User: The target is the Transposase IS110-like N-terminal domain-containing protein from an unclassified Hymenobacter, possibly just one domain of it. The binder is an antibody Fv.

Target sequence: MRAASPLTPLKYVVGIDIAKDTFVACFGHIDTSQHLSFGKETTFANTLAGFTALLVWTAKQQVVAAPQWFVVEATGVYYEELAYFLADNAQALSVLLPNKVKHFA

Starting design: VH: EVKLVESGGGLVAPGGSLKLSCAASGFTFSDYAMSWVRQTPEKRLEWVAYINPVGNQIYYPDTVKGRFTISRDNAKNTLYLQMSSLKSEDTAIYYCIRIYRGILYWGQGTTLTVSS VL: DVLMTQTPLSLPVSLGDQASISCRSSQTVFELLGKYRLEWYLQKPGQSPKLLIYRASNRESGVPDRFSGSGSGTDFTLKISRVEAEDLGVYYCFQNRLGRFTFGGGTKLEIK

Here is the predicted structure of the unmutated complex.
């Protein structure tokens, strides 16, 4: 009676906490049972090279191919270069501001 | 100074193949998404390929999908466009494009003519 | 895909005239950080296209202040307050939606 329900990711979520010179990324996913799971945190430079490394890192984290969505918690303007880079790379992004949530993708 | 220099254009018969190259200098090539855009004889601008910095996300419009292949060699700072099954409507000036903050930096262009 | 419709396709002017070019998209143009991702490029005869206006309304460095961009949503306009000979060429609007590019059909600015 119980159908085998593969717990595969429906989408990936990349949480980012950005500062002036670095940012911390945490890779997660939402599976077919609507469960959210997060893995390890990794730190990157807040530079074009660091953003490229982030893309390589997220690709390695995907167990199966699925859409991914970035969520950045912003302080000041430090997230703006990352936001432009993600848009150049066709990545969906939501920005969480101290007093409200904004979605850009 | 940012420079993009295309090469490899020429005259090709319908059904033929040709590979374009774009030599990049003046920036860290491996950190930028790149593209090819063509300009038809009627002066229309048409996007034909996109590739991300690491080369693992690639997009094409339906008009060229299956016939064109974009690639990059980050060690050589070079972007490529392999074109096959060429048609007369592929006749155009082909521009190498660097993308930064949504803004396109255009090369000088190289001309492909597809004619019998 | 986002279709970009430019009007007019040909715009004959006298030097010193005001010129206005319209760009209309089939969908709301992508917004990033509160700014529309819509650019205007000018291709002068024998040259590659060059950036004039980015994010709908910002002039690129070195672009004269007689150029201005405006608009929102699906309707965007480029204005030239006093056309000079160096302004002649083909104008294109451009949008980038998640790595998929489309251009307007172009507007040729030429002398009457």
């Amino acid at each position: 009676m119980r159908a085998a329900s593969p717990l595969t990711p429906l989408k990936y979520v990349v949480g980012i906490d950005i500062a002036k010179d670095t940012f911390v990324a945490c890779f997660g996913h939402i599976d077919t049972s609507q469960h959210l799971s997060f893995g390890k945190e990794t730190t990157f430079a807040n530079t074009l090279a660091g953003f490229t490394a982030l893309l390589v890192w997220t690709a390695k984290q995907q167990v199966v191919a699925a859409p991914q969505w970035f969520v950045v918690e912003a302080t000041g303007v430090y997230y703006e270069e990352l936001a432009y880079f993600l848009a150049d790379n066709a990545q969906a992004l939501s920005v969480l501001l101290p007093n409200k949530v904004k979605h850009f993708a | 100074e940012v420079k993009l220099v295309e090469s490899g254009g020429g005259l090709v018969a319908p059904g033929g193949s040709l590979k374009l190259s774009c030599a990049a200098s003046g920036f860290t090539f491996s950190d930028y998404a790149m593209s090819w855009v063509r300009q038809t004889p009627e002066k229309r601008l048409e996007w034909v390929a996109y590739i991300n910095p690491v080369g693992n996300q690639i997009y094409y419009p339906d008009t060229v999908k299956g016939r064109f292949t974009i690639s990059r060699d980050n060690a050589k700072n070079t972007l490529y466009l392999q074109m096959s099954s060429l048609k007369s409507e592929d006749t155009a000036i082909y521009y190498c494009i660097r993308i930064y903050r949504g803004i396109l930096y255009w090369g000088q262009g190289t001309t492909l003519t597809v004619s019998s | 895909d986002v279709l970009m419709t430019q009007t007019p396709l040909s715009l004959p002017v006298s030097l010193g005239d005001q010129a206005s070019i319209s760009c209309r998209s089939s969908q709301t143009v992508f917004e990033l950080l509160g700014k529309y991702r819509l650019e205007w490029y000018l291709q002068k005869p024998g040259q590659s296209p060059k950036l004039l206006i980015y994010r709908a309304s910002n002039r690129e460095s070195g672009v004269p202040d007689r150029f201005s961009g405006s608009g929102s949503g699906t309707d965007f306009t480029l204005k030239i307050s006093r056309v000079e000979a160096e302004d002649l060429g083909v104008y294109y609007c451009f949008q980038n939606r998640l790595g998929r590019f489309t251009f307007g059909g172009g507007t040729k600015l030429e002398i009457k």

How does this design sit on the target?

Reply: All structures and outcomes here are computed predictions, not experimental measurements. Residues are numbered sequentially along each chain, not by an antibody scheme.

VH CDR1 lies against the target helix bearing Leu48 and Thr52. VH CDR3 and VL CDR1 meet another helical stretch, where VH Arg101 forms a salt bridge with target Glu81, VL Arg37 forms one with target Asp88, and VL Leu32 and Leu33 rest on target Tyr84. VH CDR2 and VL CDR3 reach the following target loop, around Ala90.

User: What happens in the first step, with VH D31Y in CDR1?

Reply: This replacement is expected to enhance affinity, and the variant becomes the incumbent, the best design so far. VH Asp31 touches target Leu48 and hydrogen bonds to Thr52, whereas tyrosine lies across Leu48, Ala49 and Thr52 without that bond. Elsewhere, VH Val54 eases away from target Val56, and VH Tyr100 loses its hydrogen bond to target Glu81. Covering a largely nonpolar helix surface with a ring instead of a charge probably outweighs those losses.

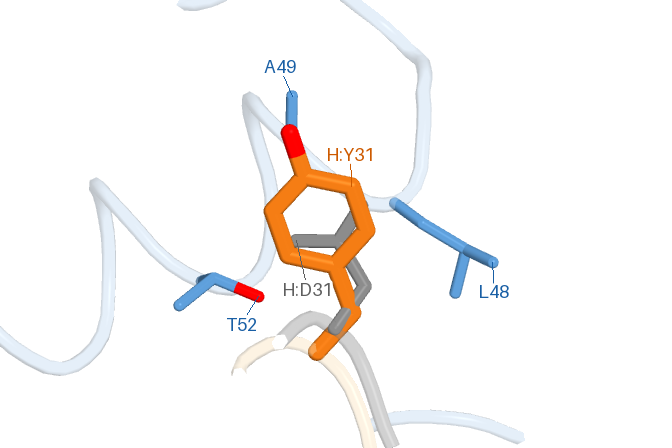
VH D31Y is shown with the old side chain in gray, the new one in orange, and target Leu48, Ala49 and Thr52 in blue. Here and below, any dashes link polar atoms that lie close in one sampled model; some don't hold up in repeat predictions, and the text doesn't count them.

User: What about VH R101W, in CDR3?

Reply: The modelled interaction stays about as strong, so arginine remains. Tryptophan gives up the salt bridge to target Glu81 and leans on Glu80 and Glu81, while keeping the Tyr84 contact and the backbone hydrogen bond to Asp88. Its broad ring may compensate for the lost charge pairing.

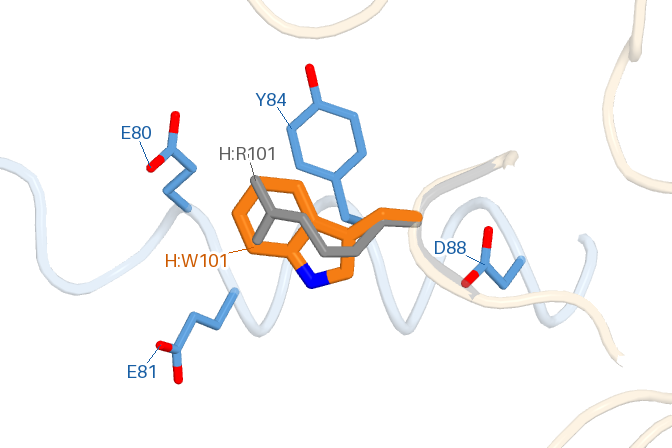
VH R101W is shown with target Glu80, Glu81, Tyr84 and Asp88.

User: How does VH Y50F, in CDR2, fare?

Reply: It is level with the incumbent in silico and is not kept. Removing the hydroxyl removes a hydrogen bond to the backbone of target Asp88. The phenylalanine contacts target Asn89 instead, and VH Val54 settles back against target Val56, which may balance the loss.

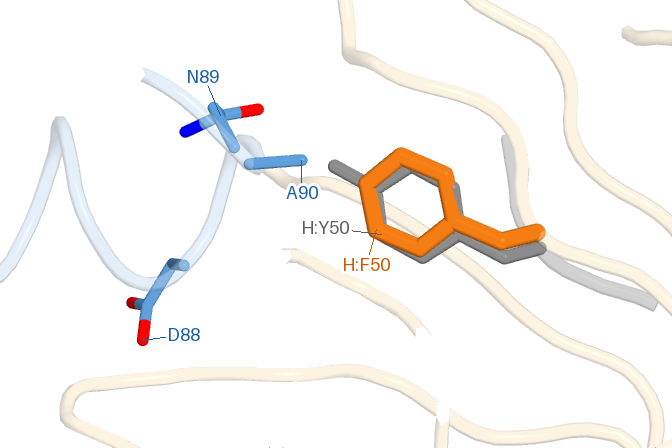
VH Y50F appears beside target Asp88, Asn89 and Ala90.

User: And VH Y50R at the same position?

Reply: Predicted affinity is about the same, and tyrosine stays. Arginine, also a hydrogen bond donor, preserves the bond to the backbone of target Asp88, while VL Leu98 loses contact with target Ala90. This position seems to tolerate quite different chemistries.

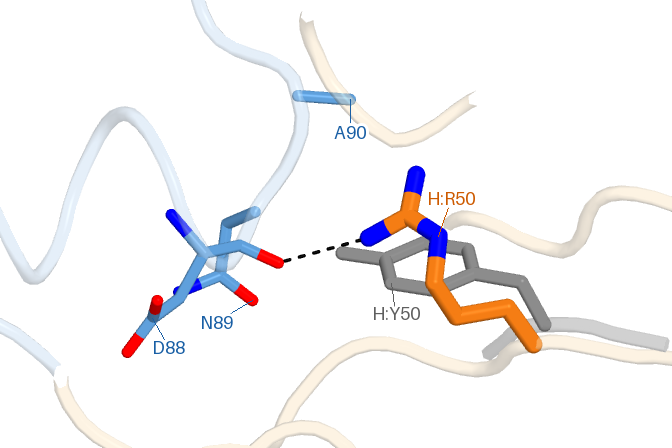
VH Y50R appears beside target Asp88, Asn89 and Ala90.

User: What does VH V54I do, further along CDR2?

Reply: The modelled interaction gets stronger, so V54I joins D31Y in the incumbent. Valine only grazes target Leu55 and Val56, but isoleucine nestles against both. Its extra carbon probably supplies the reach needed to bury this hydrophobic patch of helix.

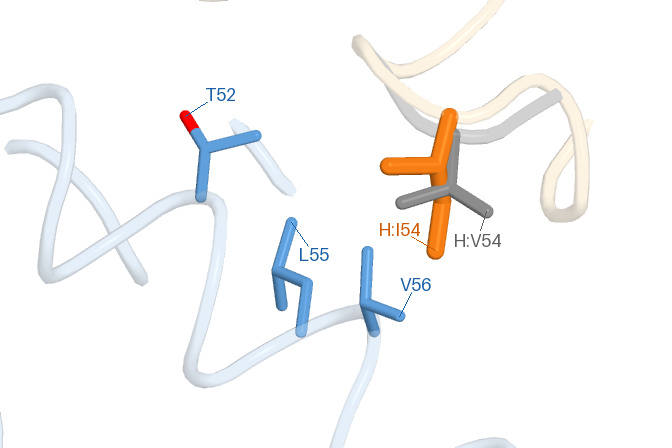
VH V54I is drawn with target Thr52, Leu55 and Val56.

User: How about VH Q57K, also in CDR2?

Reply: Little change in affinity is expected, and glutamine is retained. Its hydrogen bond to target Gln91 disappears with lysine, which merely skims Asn89, Ala90 and Gln91. VH Tyr50 gains contact with target Ala90, while VH Tyr100 parts from target Leu48. The Gln91 bond therefore looks dispensable.

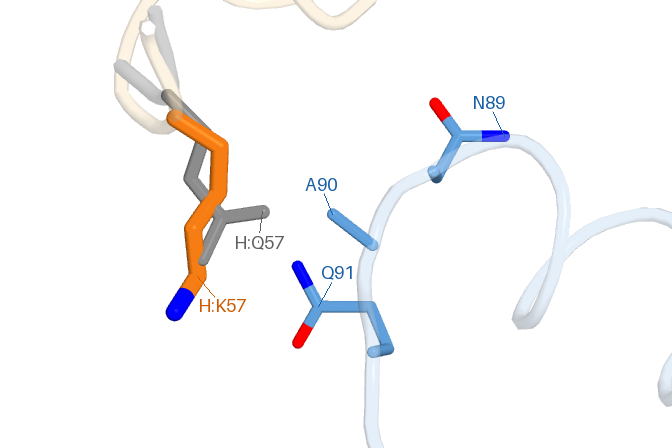
VH Q57K is shown near target Asn89, Ala90 and Gln91.

User: What comes of VH Y32F, in CDR1?

Reply: It performs much like the incumbent in silico, so Tyr32 stays. Either ring rests on target Leu48, suggesting that the hydroxyl contributes little.

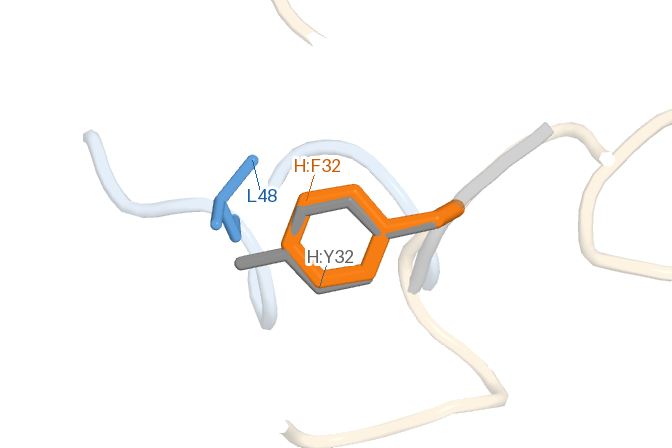
VH Y32F is drawn next to target Leu48.

User: What is the result of VL R37Q, in that chain's CDR1?

Reply: The modelled interaction holds steady, and the incumbent stands. The salt bridge from VL Arg37 to target Asp88 is lost, and glutamine only brushes target Tyr84. The contacts do not explain why this costs so little.

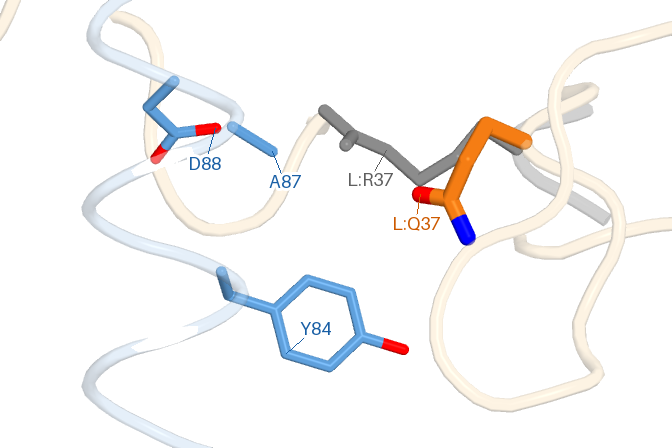
VL R37Q appears with target Tyr84, Ala87 and Asp88.

User: And VL L98I, in CDR3?

Reply: Computed affinity hardly moves, so leucine remains. Isoleucine keeps the contact with target Ala90 and adds one with Asp88, but rebranching a hydrophobic side chain of the same size brings no evident benefit.

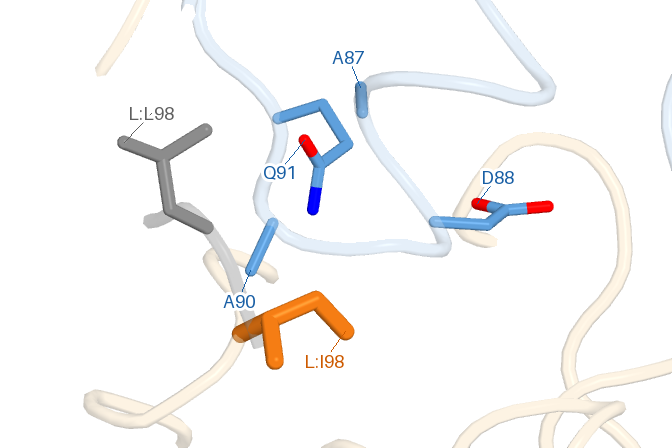
VL L98I is shown with target Ala87, Asp88, Ala90 and Gln91.

User: Back in VH CDR1, what does Y31F do?

Reply: The two designs are comparable in silico, and Tyr31 is carried on. Phenylalanine covers target Leu48, Ala49 and Thr52 just as tyrosine does. This supports the inference that the earlier gain comes from exchanging aspartate for a ring, with little help from the hydroxyl.

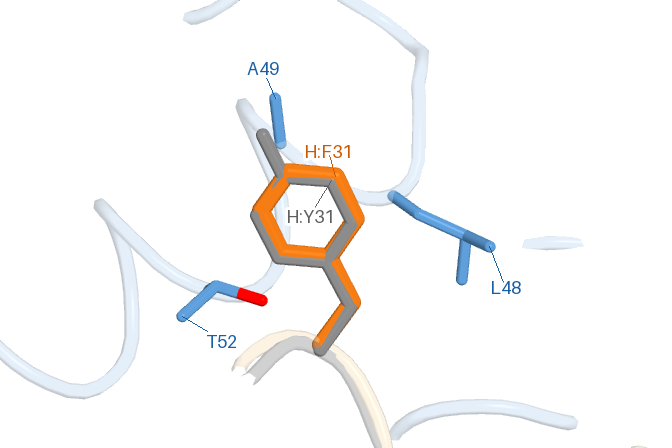
VH Y31F is drawn with target Leu48, Ala49 and Thr52.

User: What happens with VH P53A, in CDR2?

Reply: It outperforms the incumbent in silico and is kept alongside D31Y and V54I. Proline sits against target Leu55, Phe85 and Asn89, whereas alanine trades that packing for a hydrogen bond from its own backbone to Asn89.

Its neighbours adjust too. VH Asn52 now hydrogen bonds to the backbone of target Asn89, and VH Tyr50 both touches target Ala90 and bonds to its backbone. Meanwhile, VH Gln57 loses its bond to target Gln91, and VL Leu98 leaves target Ala90. Proline restricts the backbone and lacks an amide hydrogen, so removing it plausibly lets CDR2 settle into better hydrogen bonding at the end of the target helix.

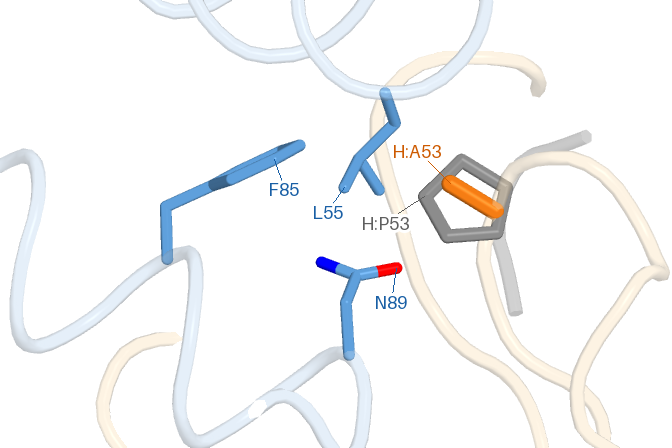
VH P53A appears with target Leu55, Phe85 and Asn89.

User: How does VH Q57M compare?

Reply: It is expected to leave affinity about where it is, so glutamine stays. In this incumbent, VH Gln57 lies against target Ala90, and methionine does likewise. That contact seems indifferent to whether the side chain has a polar tip.

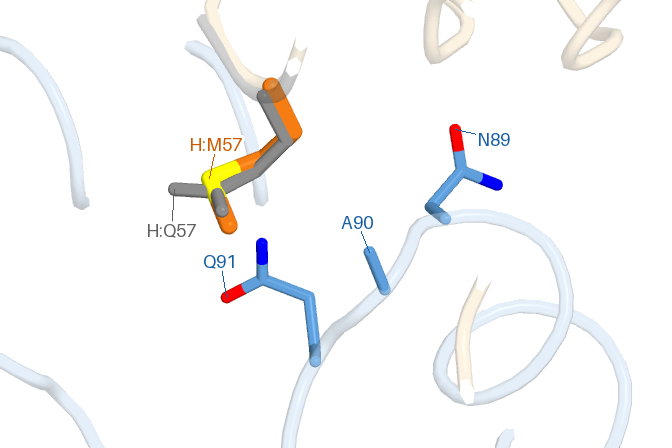
VH Q57M is shown near target Asn89, Ala90 and Gln91.

User: What about VL L98F?

Reply: The modelled interaction is essentially unchanged, and the replacement is set aside. VL Leu98 now touches target Ala87, while phenylalanine reaches Ala90 and Gln91 instead. The larger side chain apparently exchanges one patch for another of similar value.

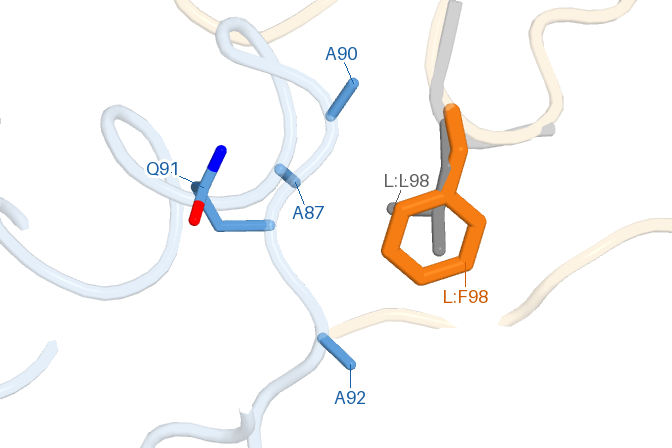
VL L98F is drawn with target Ala87, Ala90, Gln91 and Ala92.

User: What does the step with VH Y59R, in CDR2, show?

Reply: It roughly ties with the incumbent in silico, so tyrosine remains. The ring rests on target Ala90, which arginine scarcely reaches. VL Leu98 regains its contact with that alanine, possibly making up the difference.

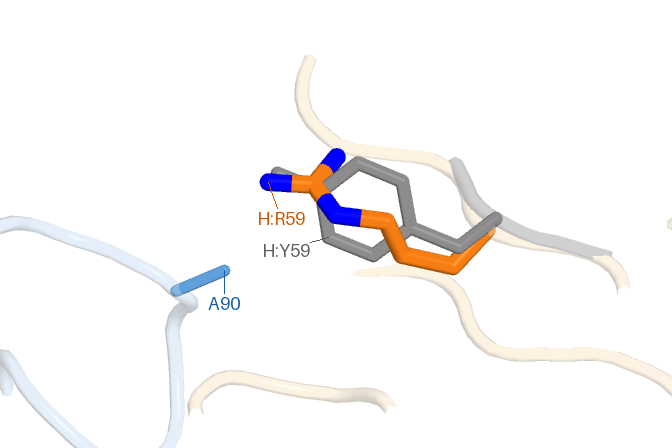
VH Y59R appears next to target Ala90.

User: And VH N56R, in the same loop?

Reply: No clear shift in affinity is predicted, and asparagine is retained. VH Asn56 only just reaches target Ala59, while the longer arginine lies against it, and VH Gln57 recovers its hydrogen bond to target Gln91. These additions may be too peripheral to matter.

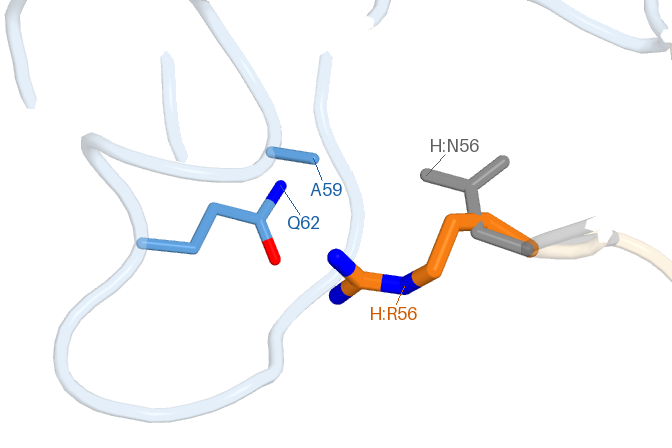
VH N56R is shown with target Ala59 and Gln62.

User: Which design is best overall?

Reply: The incumbent carrying VH D31Y, P53A and V54I, with VL unchanged. It outperforms the starting design by a wide margin in silico, and its interface is predicted with confidence.

Final design: VH: EVKLVESGGGLVAPGGSLKLSCAASGFTFSYYAMSWVRQTPEKRLEWVAYINAIGNQIYYPDTVKGRFTISRDNAKNTLYLQMSSLKSEDTAIYYCIRIYRGILYWGQGTTLTVSS VL: DVLMTQTPLSLPVSLGDQASISCRSSQTVFELLGKYRLEWYLQKPGQSPKLLIYRASNRESGVPDRFSGSGSGTDFTLKISRVEAEDLGVYYCFQNRLGRFTFGGGTKLEIK

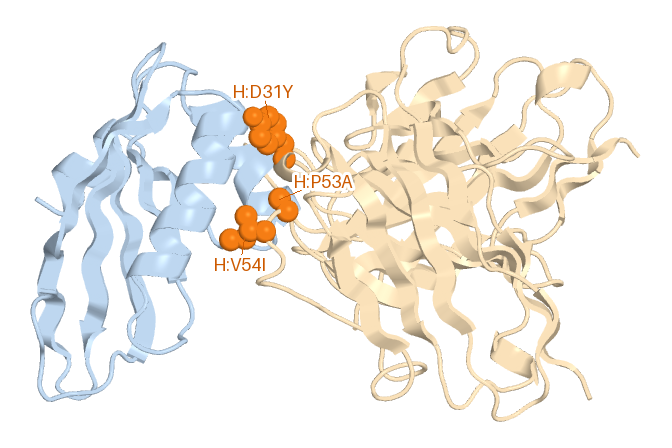
The whole final complex is shown with the target in pale blue, the binder in pale orange, and the side chains from VH D31Y, P53A and V54I as orange spheres.

User: What does this target want from a binder?

Reply: The predictions favor nonpolar coverage of the target helix from Leu48 to Val56: an aromatic ring at VH 31, either tyrosine or phenylalanine at VH 32, and isoleucine at VH 54. They also favor alanine at VH 53, probably because it lets CDR2 hydrogen bond to target Asn89 and Ala90.

On the other helix, VL Leu32 and Leu33 provide hydrophobic packing around target Tyr84, and the backbone of VH Arg101 and Gly102 bonds to target Asp88. No step removes these contacts, so their importance is inferred from the structure alone.

The choices to avoid in VH are aspartate at 31, proline at 53 and the shorter valine at 54, each of which underperforms its replacement in silico. The alternatives tried at VH 50, 56, 57, 59 and 101 and at VL 37 and 98 make little difference, even when a salt bridge is lost. Overall, the predictions favor close hydrophobic fit and backbone hydrogen bonding over added positive charge around the target loop.